# Designing a minibinder for gamma-glutamylcyclotransferase YkqA

The target is gamma-glutamylcyclotransferase YkqA, from Pseudomonadota.

Target sequence: MTADDLLHGEHFTYFAYGSCMNLASLSASLRCDAAPYFEGAARLDGYRLAFNYASLNEPVCCANIEPAAGAIVEGALYRLPMRMLDALERREGVHLGRYVRCAVEVRGTGRLRMHALTYRGAVTLDCEAAPSARYRDLLVRGLADAGVSAAYRDRTVAYMAGLRDRPPEMQ

Starting binder: GKKKKPGESNAEWVERMMDLPPEESKQFFEKLKKNPKISPEAKKYIDKLLNPETGLKAAEKAYQALVKALEKQ

The two are predicted to dock like this:
């Protein structure tokens, strides 16, 4: 199953694990209310959340996912109409090669395991760095919007708090 | 294995089968629907779970109803 195989119907299933879990933030990017398309929390097995995707404008990192045996990522599941794909991918920077399409298998409570579109950073740092305060706040609200487990929320908040800032760029 | 395990409830079994890779999960439920011991009520809920146009919230309700229908058998 390739990511492109998921993009042939009137709708596509999208799994968000970063700032796109924040309903207000995603709605702004789509230029419409995303709430009607939100389907609930979902779990992605065999991946871990990592802050190794460098921001273009600040010495901080954004969320990414990496394969990791035995790990999980929790996030938001949306069923979006195909007309929203361009806006979503503009948000993800796909046209600039920042994030790339990835096909994953996710599970929601009481639902069949399903294929979903997600995005991974195209080029990542070898080390992780803290996100900006603004990005962290978006993500924390996004965890609540997505309805992730309390354990996952608490673990994610603690993980971000333990990350170091990126070294400042040369003056 | 796709067989119900010793001591496994119908709810646990259905949940485990829903957690298979998507193609394998679909094959299991299609086969289950053809089993003559499965009630027409249970078959109806399997149809809802297998229909790609069923909304995810409606699919969750169909899952709960399927488990309940299987317990009646």
């Amino acid at each position: 199953m390739t990511a492109d195989d998921l993009l042939h119907g009137e709708h596509f299933t999208y799994f968000a694990y970063g700032s796109c879990m924040n309903l207000a933030s995603l709605s702004a990017s789509l230029r419409c209310d995303a709430a009607p398309y939100f389907e609930g929390a979902a779990r992605l097995d065999g991946y871990r959340l990592a802050f190794n995707y460098a921001s273009l404008n600040e010495p901080v990192c954004c969320a990414n996912i990496e394969p990791a045996a035995g790990a999980i990522v929790e996030g938001a599941l949306y069923r979006l109409p195909m007309r929203m794909l361009d806006a979503l991918e503009r948000r993800e920077g796909v046209h600039l090669g920042r994030y790339v399409r990835c096909a994953v298998e996710v599970r929601g409570t009481g639902r069949l395991r399903m294929h979903a579109l997600t995005y991974r950073g195209a080029v990542t740092l070898d080390c992780e760095a803290a996100p900006s305060a603004r990005y962290r706040d978006l993500l924390v609200r996004g965890l609540a919007d997505a309805g992730v487990s309390a354990a996952y929320r608490d673990r994610t908040v603690a993980y971000m708090a333990g990350l170091r800032d990126r070294p400042p760029e040369m003056q | 294995g796709k067989k119900k395990k010793p001591g496994e409830s119908n709810a646990e079994w259905v949940e485990r089968m829903m957690d298979l890779p998507p193609e394998e999960s679909k094959q299991f439920f299609e086969k289950l629907k053809k089993n003559p011991k499965i009630s027409p009520e249970a078959k109806k809920y399997i149809d809802k779970l297998l229909n790609p146009e069923t909304g995810l919230k409606a699919a969750e309700k169909a899952y709960q109803a399927l488990v309940k229908a299987l317990e009646k058998q």

Every structure and binding effect described here is a computer prediction, not a measurement.

Round 1. Would you keep the L49R, P52M variant or drop it? Prediction: drop it; binding suffers badly. In the starting design, binder Leu49 in helix 3 only grazes target Leu112, and Pro52, in the next loop, grazes target Arg79. The variant cannot be placed reliably on the target. Such light contacts hardly explain the loss, though burying a charge or loosening the loop could unsettle the binder's own fold.

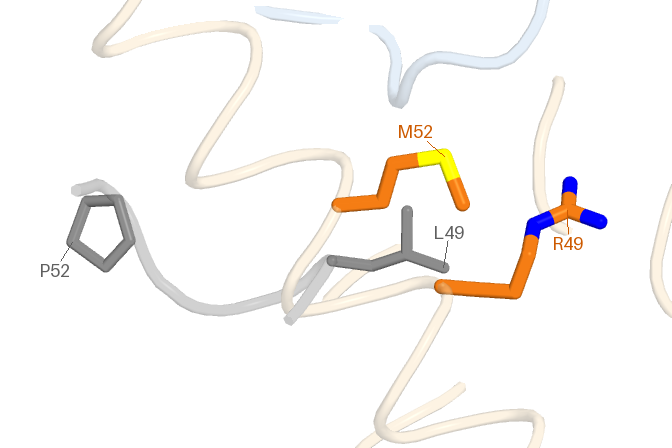
P52M and L49R overlaid on the earlier pose, with old side chains gray and new ones orange; target residues, blue in these close-ups, are too distant to appear here. Throughout, dashed lines are the polar contacts of just the one model drawn; the description keeps to bonds found in a majority of the models.

Round 2. Is predicted binding diminished in the L20T, S25T, F29M, L49Q variant? Prediction: yes, greatly. Binder Phe29 in helix 2 rests against target Leu112, which Ser25 and Leu49 also brush, while loop residue Leu20 just reaches target Arg113. No trustworthy binding arrangement emerges for the variant. Replacing both leucines with polar residues and giving up an aromatic ring may weaken the hydrophobic packing in this region.

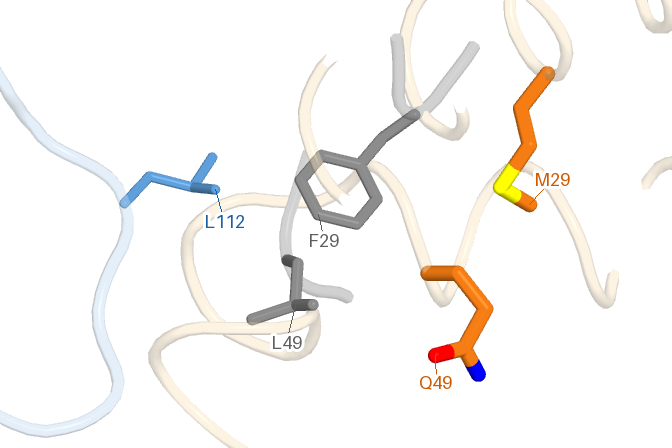
L49Q and F29M overlaid on the earlier pose, beside target Leu112.

Round 3. Which direction does the modelled affinity move with E23T, L49R and P52E? Prediction: steeply downward. Binder Glu23 in helix 2 hydrogen-bonds to target His115, a reach that the shorter threonine might not manage. The variant's position on the target is uncertain, however, and it repeats two of the positions altered in round 1, so that bond cannot be singled out.

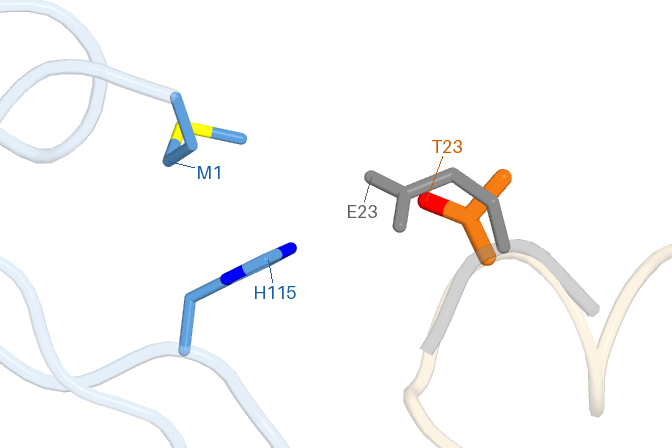
E23T overlaid on the earlier pose, with target Met1 and His115.

Round 4. Should the F29V, L49F, E60L variant be considered a downgrade from the incumbent? Prediction: yes, a severe one. The mutations shrink binder Phe29 and enlarge Leu49, both near target Leu112. They also remove the charge of Glu60, in helix 4, which skims the target loop from Thr109 to Arg111. With no dependable model of the complex, the cause stays open, but keeping position 49 hydrophobic is evidently not enough in this combination.

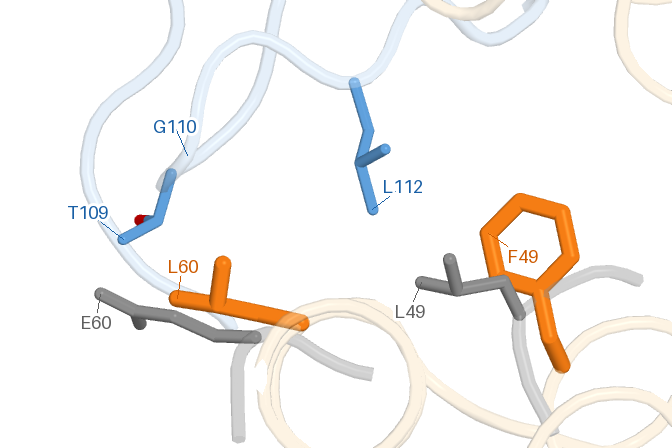
E60L and L49F, with target Thr109, Gly110 and Leu112.

Round 5. Keep or drop the variant with M18L, L20R, L49F and E60D? Prediction: drop it; binding falls sharply. Binder Met18 in helix 1 lies against target Gly110, Arg111 and Leu112, and its backbone hydrogen-bonds to that of Arg113. The other three positions touch the target only lightly, and the variant finds no convincing fit. Arg20 would bring a positive charge close to target Arg113, which is one possible liability.

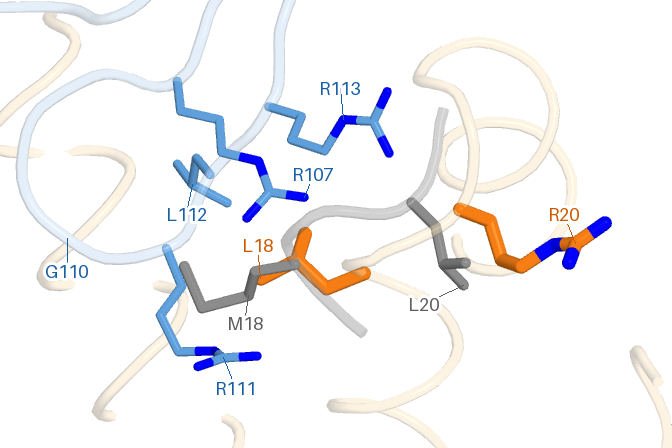
M18L and L20R, with target Arg107 and Gly110 through Arg113.

Round 6. Do E15R, P22F, L49A and E53V diminish predicted binding? Prediction: yes, by a wide margin. Binder Glu15 in helix 1 forms a salt bridge with target Arg107, and Pro22 in helix 2 nestles against target Glu105, Arg113, Met114 and His115. Leu49 and loop residue Glu53 are peripheral. The variant's placement is unreliable, but reversing a charge beside an arginine and putting a large ring in proline's small space are both plausible costs.

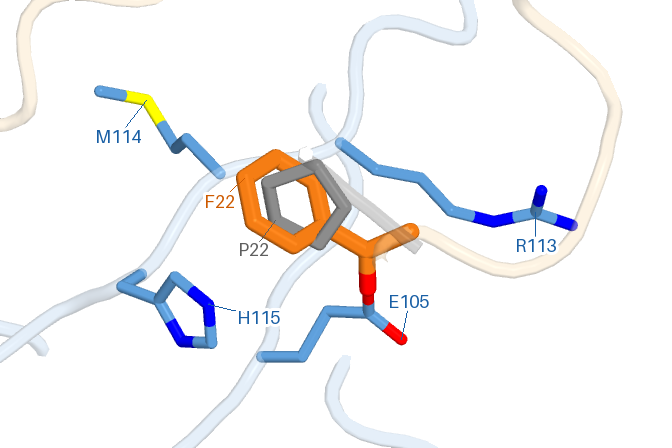
P22F, with target Glu105, Arg113, Met114 and His115.

Round 7. Which way does the computed affinity go with A59R and E60Q? Prediction: a long way down. Both binder residues sit in helix 4, at the fringe of the target loop around Gly110. Again there is no credible complex to inspect. Arginine may be too bulky for alanine's place, and the pair makes the binder more positive next to target Arg111. The starting design remains the incumbent.

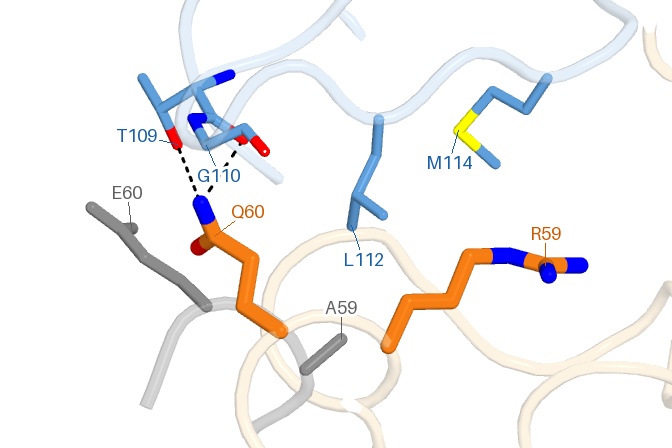
E60Q and A59R, with target Thr109, Gly110, Leu112 and Met114.

Round 8. Is the M18V, L56E variant a downgrade from the incumbent? Prediction: no, a major upgrade. Binder Leu56 in helix 4 leans on target Glu39, Leu77, Arg111 and Met114. Glu56 retains the Glu39 and Leu77 contacts, including a backbone hydrogen bond to Glu39, and adds hydrogen bonds to the backbone of target Thr109 and Gly110. A carboxylate suits a loop's exposed NH groups, which may explain the gain, although the two mutations are not tested apart. The smaller Val18 still meets target Arg111 and Leu112 but loses the backbone bond to Arg113. The gain comes despite the loss of salt bridges from binder Glu15 to target Arg107 and from binder Asp19 to target Arg113. This variant becomes the incumbent.

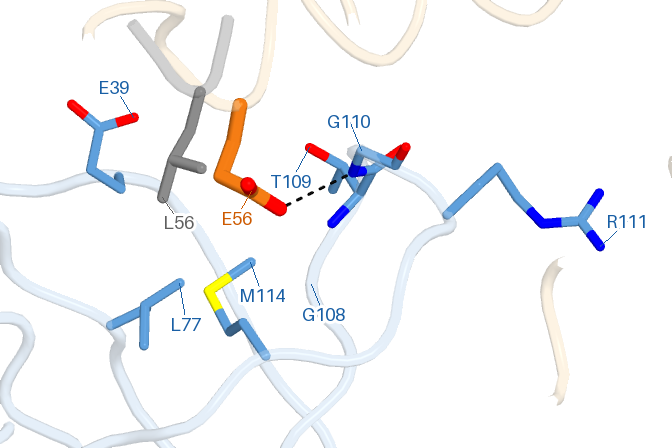
L56E, with target Glu39, Leu77, Gly108 through Arg111, and Met114.

Round 9. Would you keep P22V, K31E and T54I, or drop them? Prediction: keep them; binding improves. Binder Val22 occupies the same patch as proline and adds a backbone hydrogen bond to target Glu105, plausibly because valine has the backbone NH that proline lacks. Position 31 stays away from the target, while loop residue Ile54 now brushes target Thr13, Arg79 and Met114. Its neighbor Glu53 gains contact with target Gly9 and a hydrogen bond to the Glu10 backbone, though binder Phe29 leaves target Leu112. The credit cannot be divided, and all three mutations carry forward.

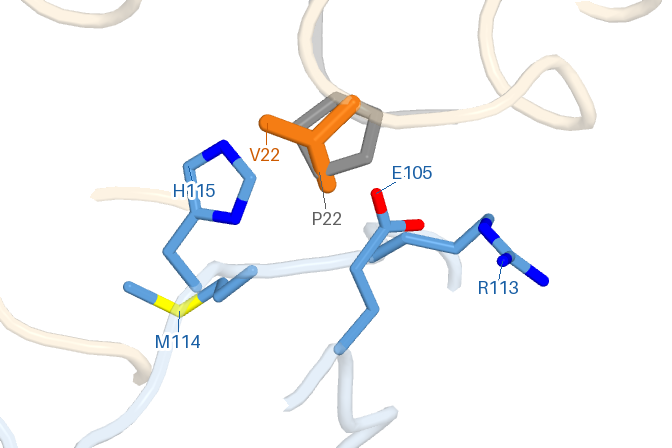
P22V, with target Glu105, Arg113, Met114 and His115.

Round 10. Is predicted binding diminished by V22I, E23P and Y63H? Prediction: yes, heavily. Binder Ile22 touches the same target residues as valine, but the backbone bond to Glu105 disappears. Pro23 cannot supply glutamate's hydrogen bond to target His115 and may shift the start of helix 2. In helix 4, Tyr63 lies against target Arg111 and Leu112, whereas the smaller histidine reaches only Leu112. These losses probably add up.

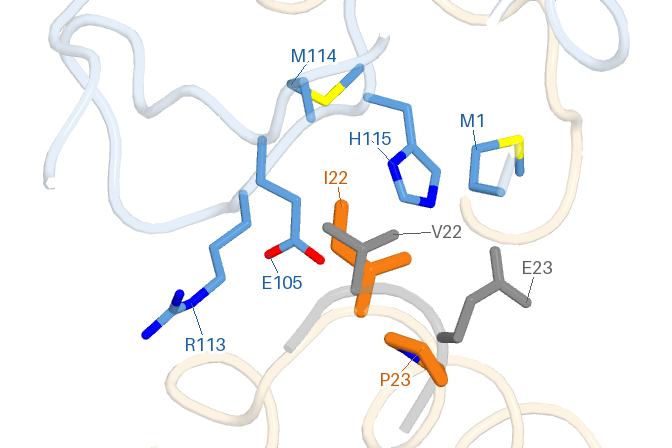
V22I and E23P, with target Met1, Glu105 and Arg113 through His115.

Round 11. Where does the modelled affinity move with D19S and L49A? Prediction: far downward. Binder Asp19 in helix 1 forms salt bridges with target Arg107 and Arg111. Serine touches Arg111 and makes a backbone hydrogen bond to Arg113, but has no charge to offer. Ala49 loses its faint contact with target Leu112, and binder Glu60 lets go of the target Arg111 backbone. The missing salt bridges are a likely cause, though every earlier variant that replaces Leu49 also fares badly.

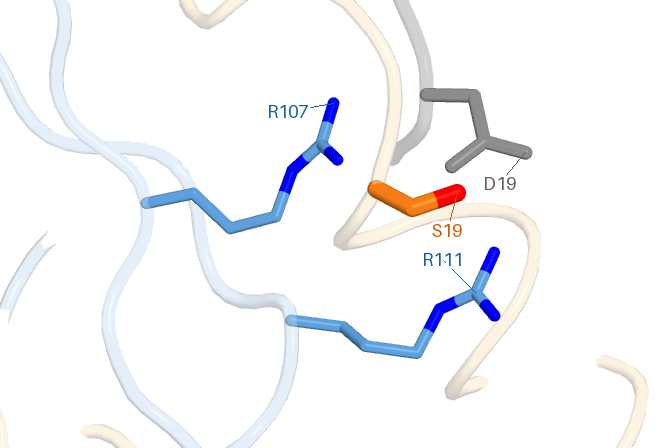
D19S, with target Arg107 and Arg111.

Round 12. Should we count E15Q with E23I as a downgrade from the incumbent? Prediction: yes, a downgrade. Binder Gln15 preserves glutamate's backbone hydrogen bond to target Arg111, while Ile23 swaps the hydrogen bond to target His115 for glancing contact with it and Glu105. That bond may matter here, as may the removal of two negative charges near an arginine-rich surface.

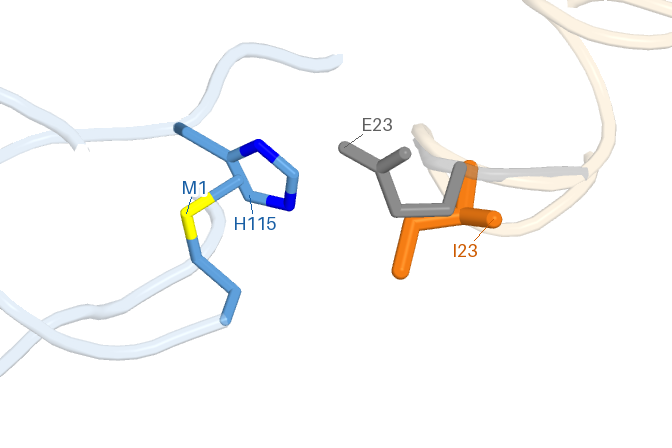
E23I, with target Met1 and His115.

Round 13. Is the D19A, P21K, E53D variant one to keep or to drop? Prediction: drop it; binding suffers greatly. Alanine removes the charge that binder Asp19 presents to target Arg107 and Arg111, and Lys21 puts a positive charge in a loop near target Arg113. Binder Glu53 hydrogen-bonds to the backbone of target Glu10 and His11, which the shorter aspartate may not reach. These remain inferences, since the variant cannot be positioned with any certainty.

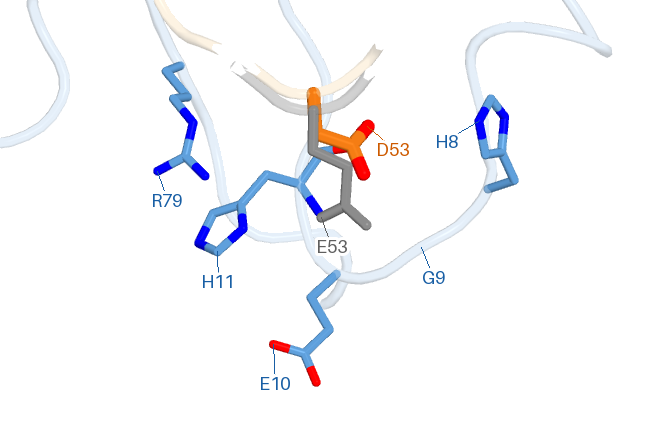
E53D overlaid on the earlier pose, with target His8 through His11 and Arg79.

Round 14. Does predicted binding diminish with S25Q, E60R, Y63Q and E71D? Prediction: no; it is enhanced. In helix 2, binder Gln25 reaches the target Arg113 backbone with a hydrogen bond, where serine makes no lasting contact. Arg60 trades glutamate's bonds to the backbone of target Arg111 and Leu112 for one to Thr109. Gln63 only skims target Leu112, and position 71 stays clear of the interface. Binder Val18 gains a backbone-to-backbone bond with target Arg113, while Glu23 loses its bond to target His115. Firmer attachment along Arg113 may outweigh the losses, and the four mutations enter the incumbent together.

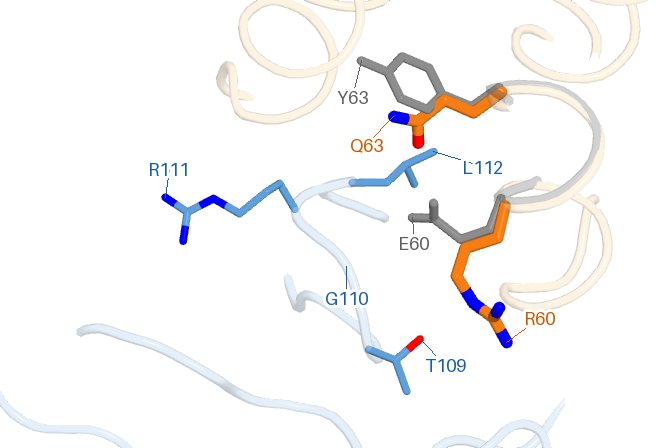
E60R and Y63Q, with target Thr109 through Leu112.

Round 15. In which direction do E15F and E56D move the computed affinity? Prediction: downward. Binder Phe15 lies against target Arg111, as glutamate does. Asp56 keeps the contacts of Glu56 and even adds a hydrogen bond to target Thr109, so the mutated residues' contacts do not explain the decline. Elsewhere, binder Asp19 sits less snugly against target Arg111 and Ala59 leaves target Leu112, suggesting a small shift in fit.

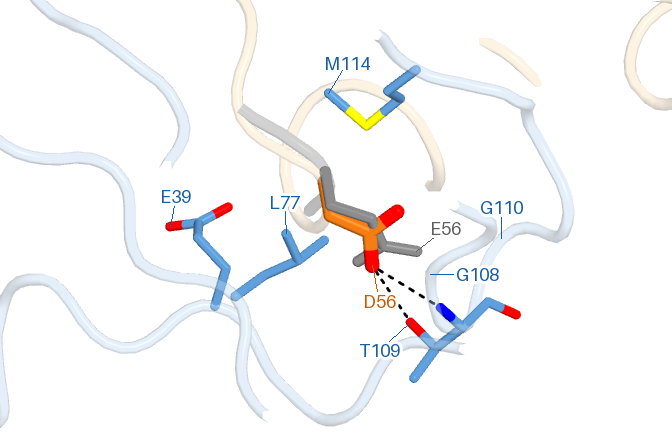
E56D, with target Glu39, Leu77, Gly108 through Gly110, and Met114.

The best design overall comes from round 14 and carries M18V, P22V, S25Q, K31E, T54I, L56E, E60R, Y63Q and E71D. It is predicted to bind far better than the start, with a confidently modelled interface.

Final binder: GKKKKPGESNAEWVERMVDLPVEEQKQFFEELKKNPKISPEAKKYIDKLLNPEIGEKAARKAQQALVKALDKQ

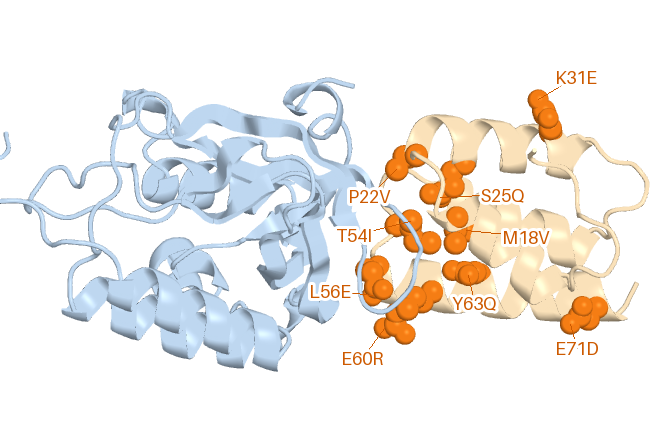
The final complex, with the target pale blue, the binder pale orange and the side chains that differ from the start as orange spheres.

So what does this target want? The predictions favor a binder that grips the stretch from target Glu105 to His115 with backbone hydrogen bonds and compact hydrophobic side chains. On the binder, that means valine at 18 and alanine at 59 against target Leu112, and valine at 22, with its backbone free to bond to target Glu105. Long polar side chains suit positions 25 and 60, where glutamine reaches target Arg113 and arginine reaches Thr109.

They also favor well-placed acids. Binder Asp19 pairs with target Arg107 and Arg111, and Glu15 lies against Arg111. Glu53 bonds to the backbone of target Glu10 and His11, while Glu56 bonds to that of Thr109 and sits beside Leu77 and Met114. The backbones of binder Glu56 and Lys57 also hold target Glu39.

Because mutations always come in groups, the cautions apply to combinations. The predictions disfavor variants that remove the negative charge at binder positions 15, 19 or 23, shorten Glu53 or Glu56, put bulk at 22 or 59, or replace Leu49, even though that leucine scarcely meets the target.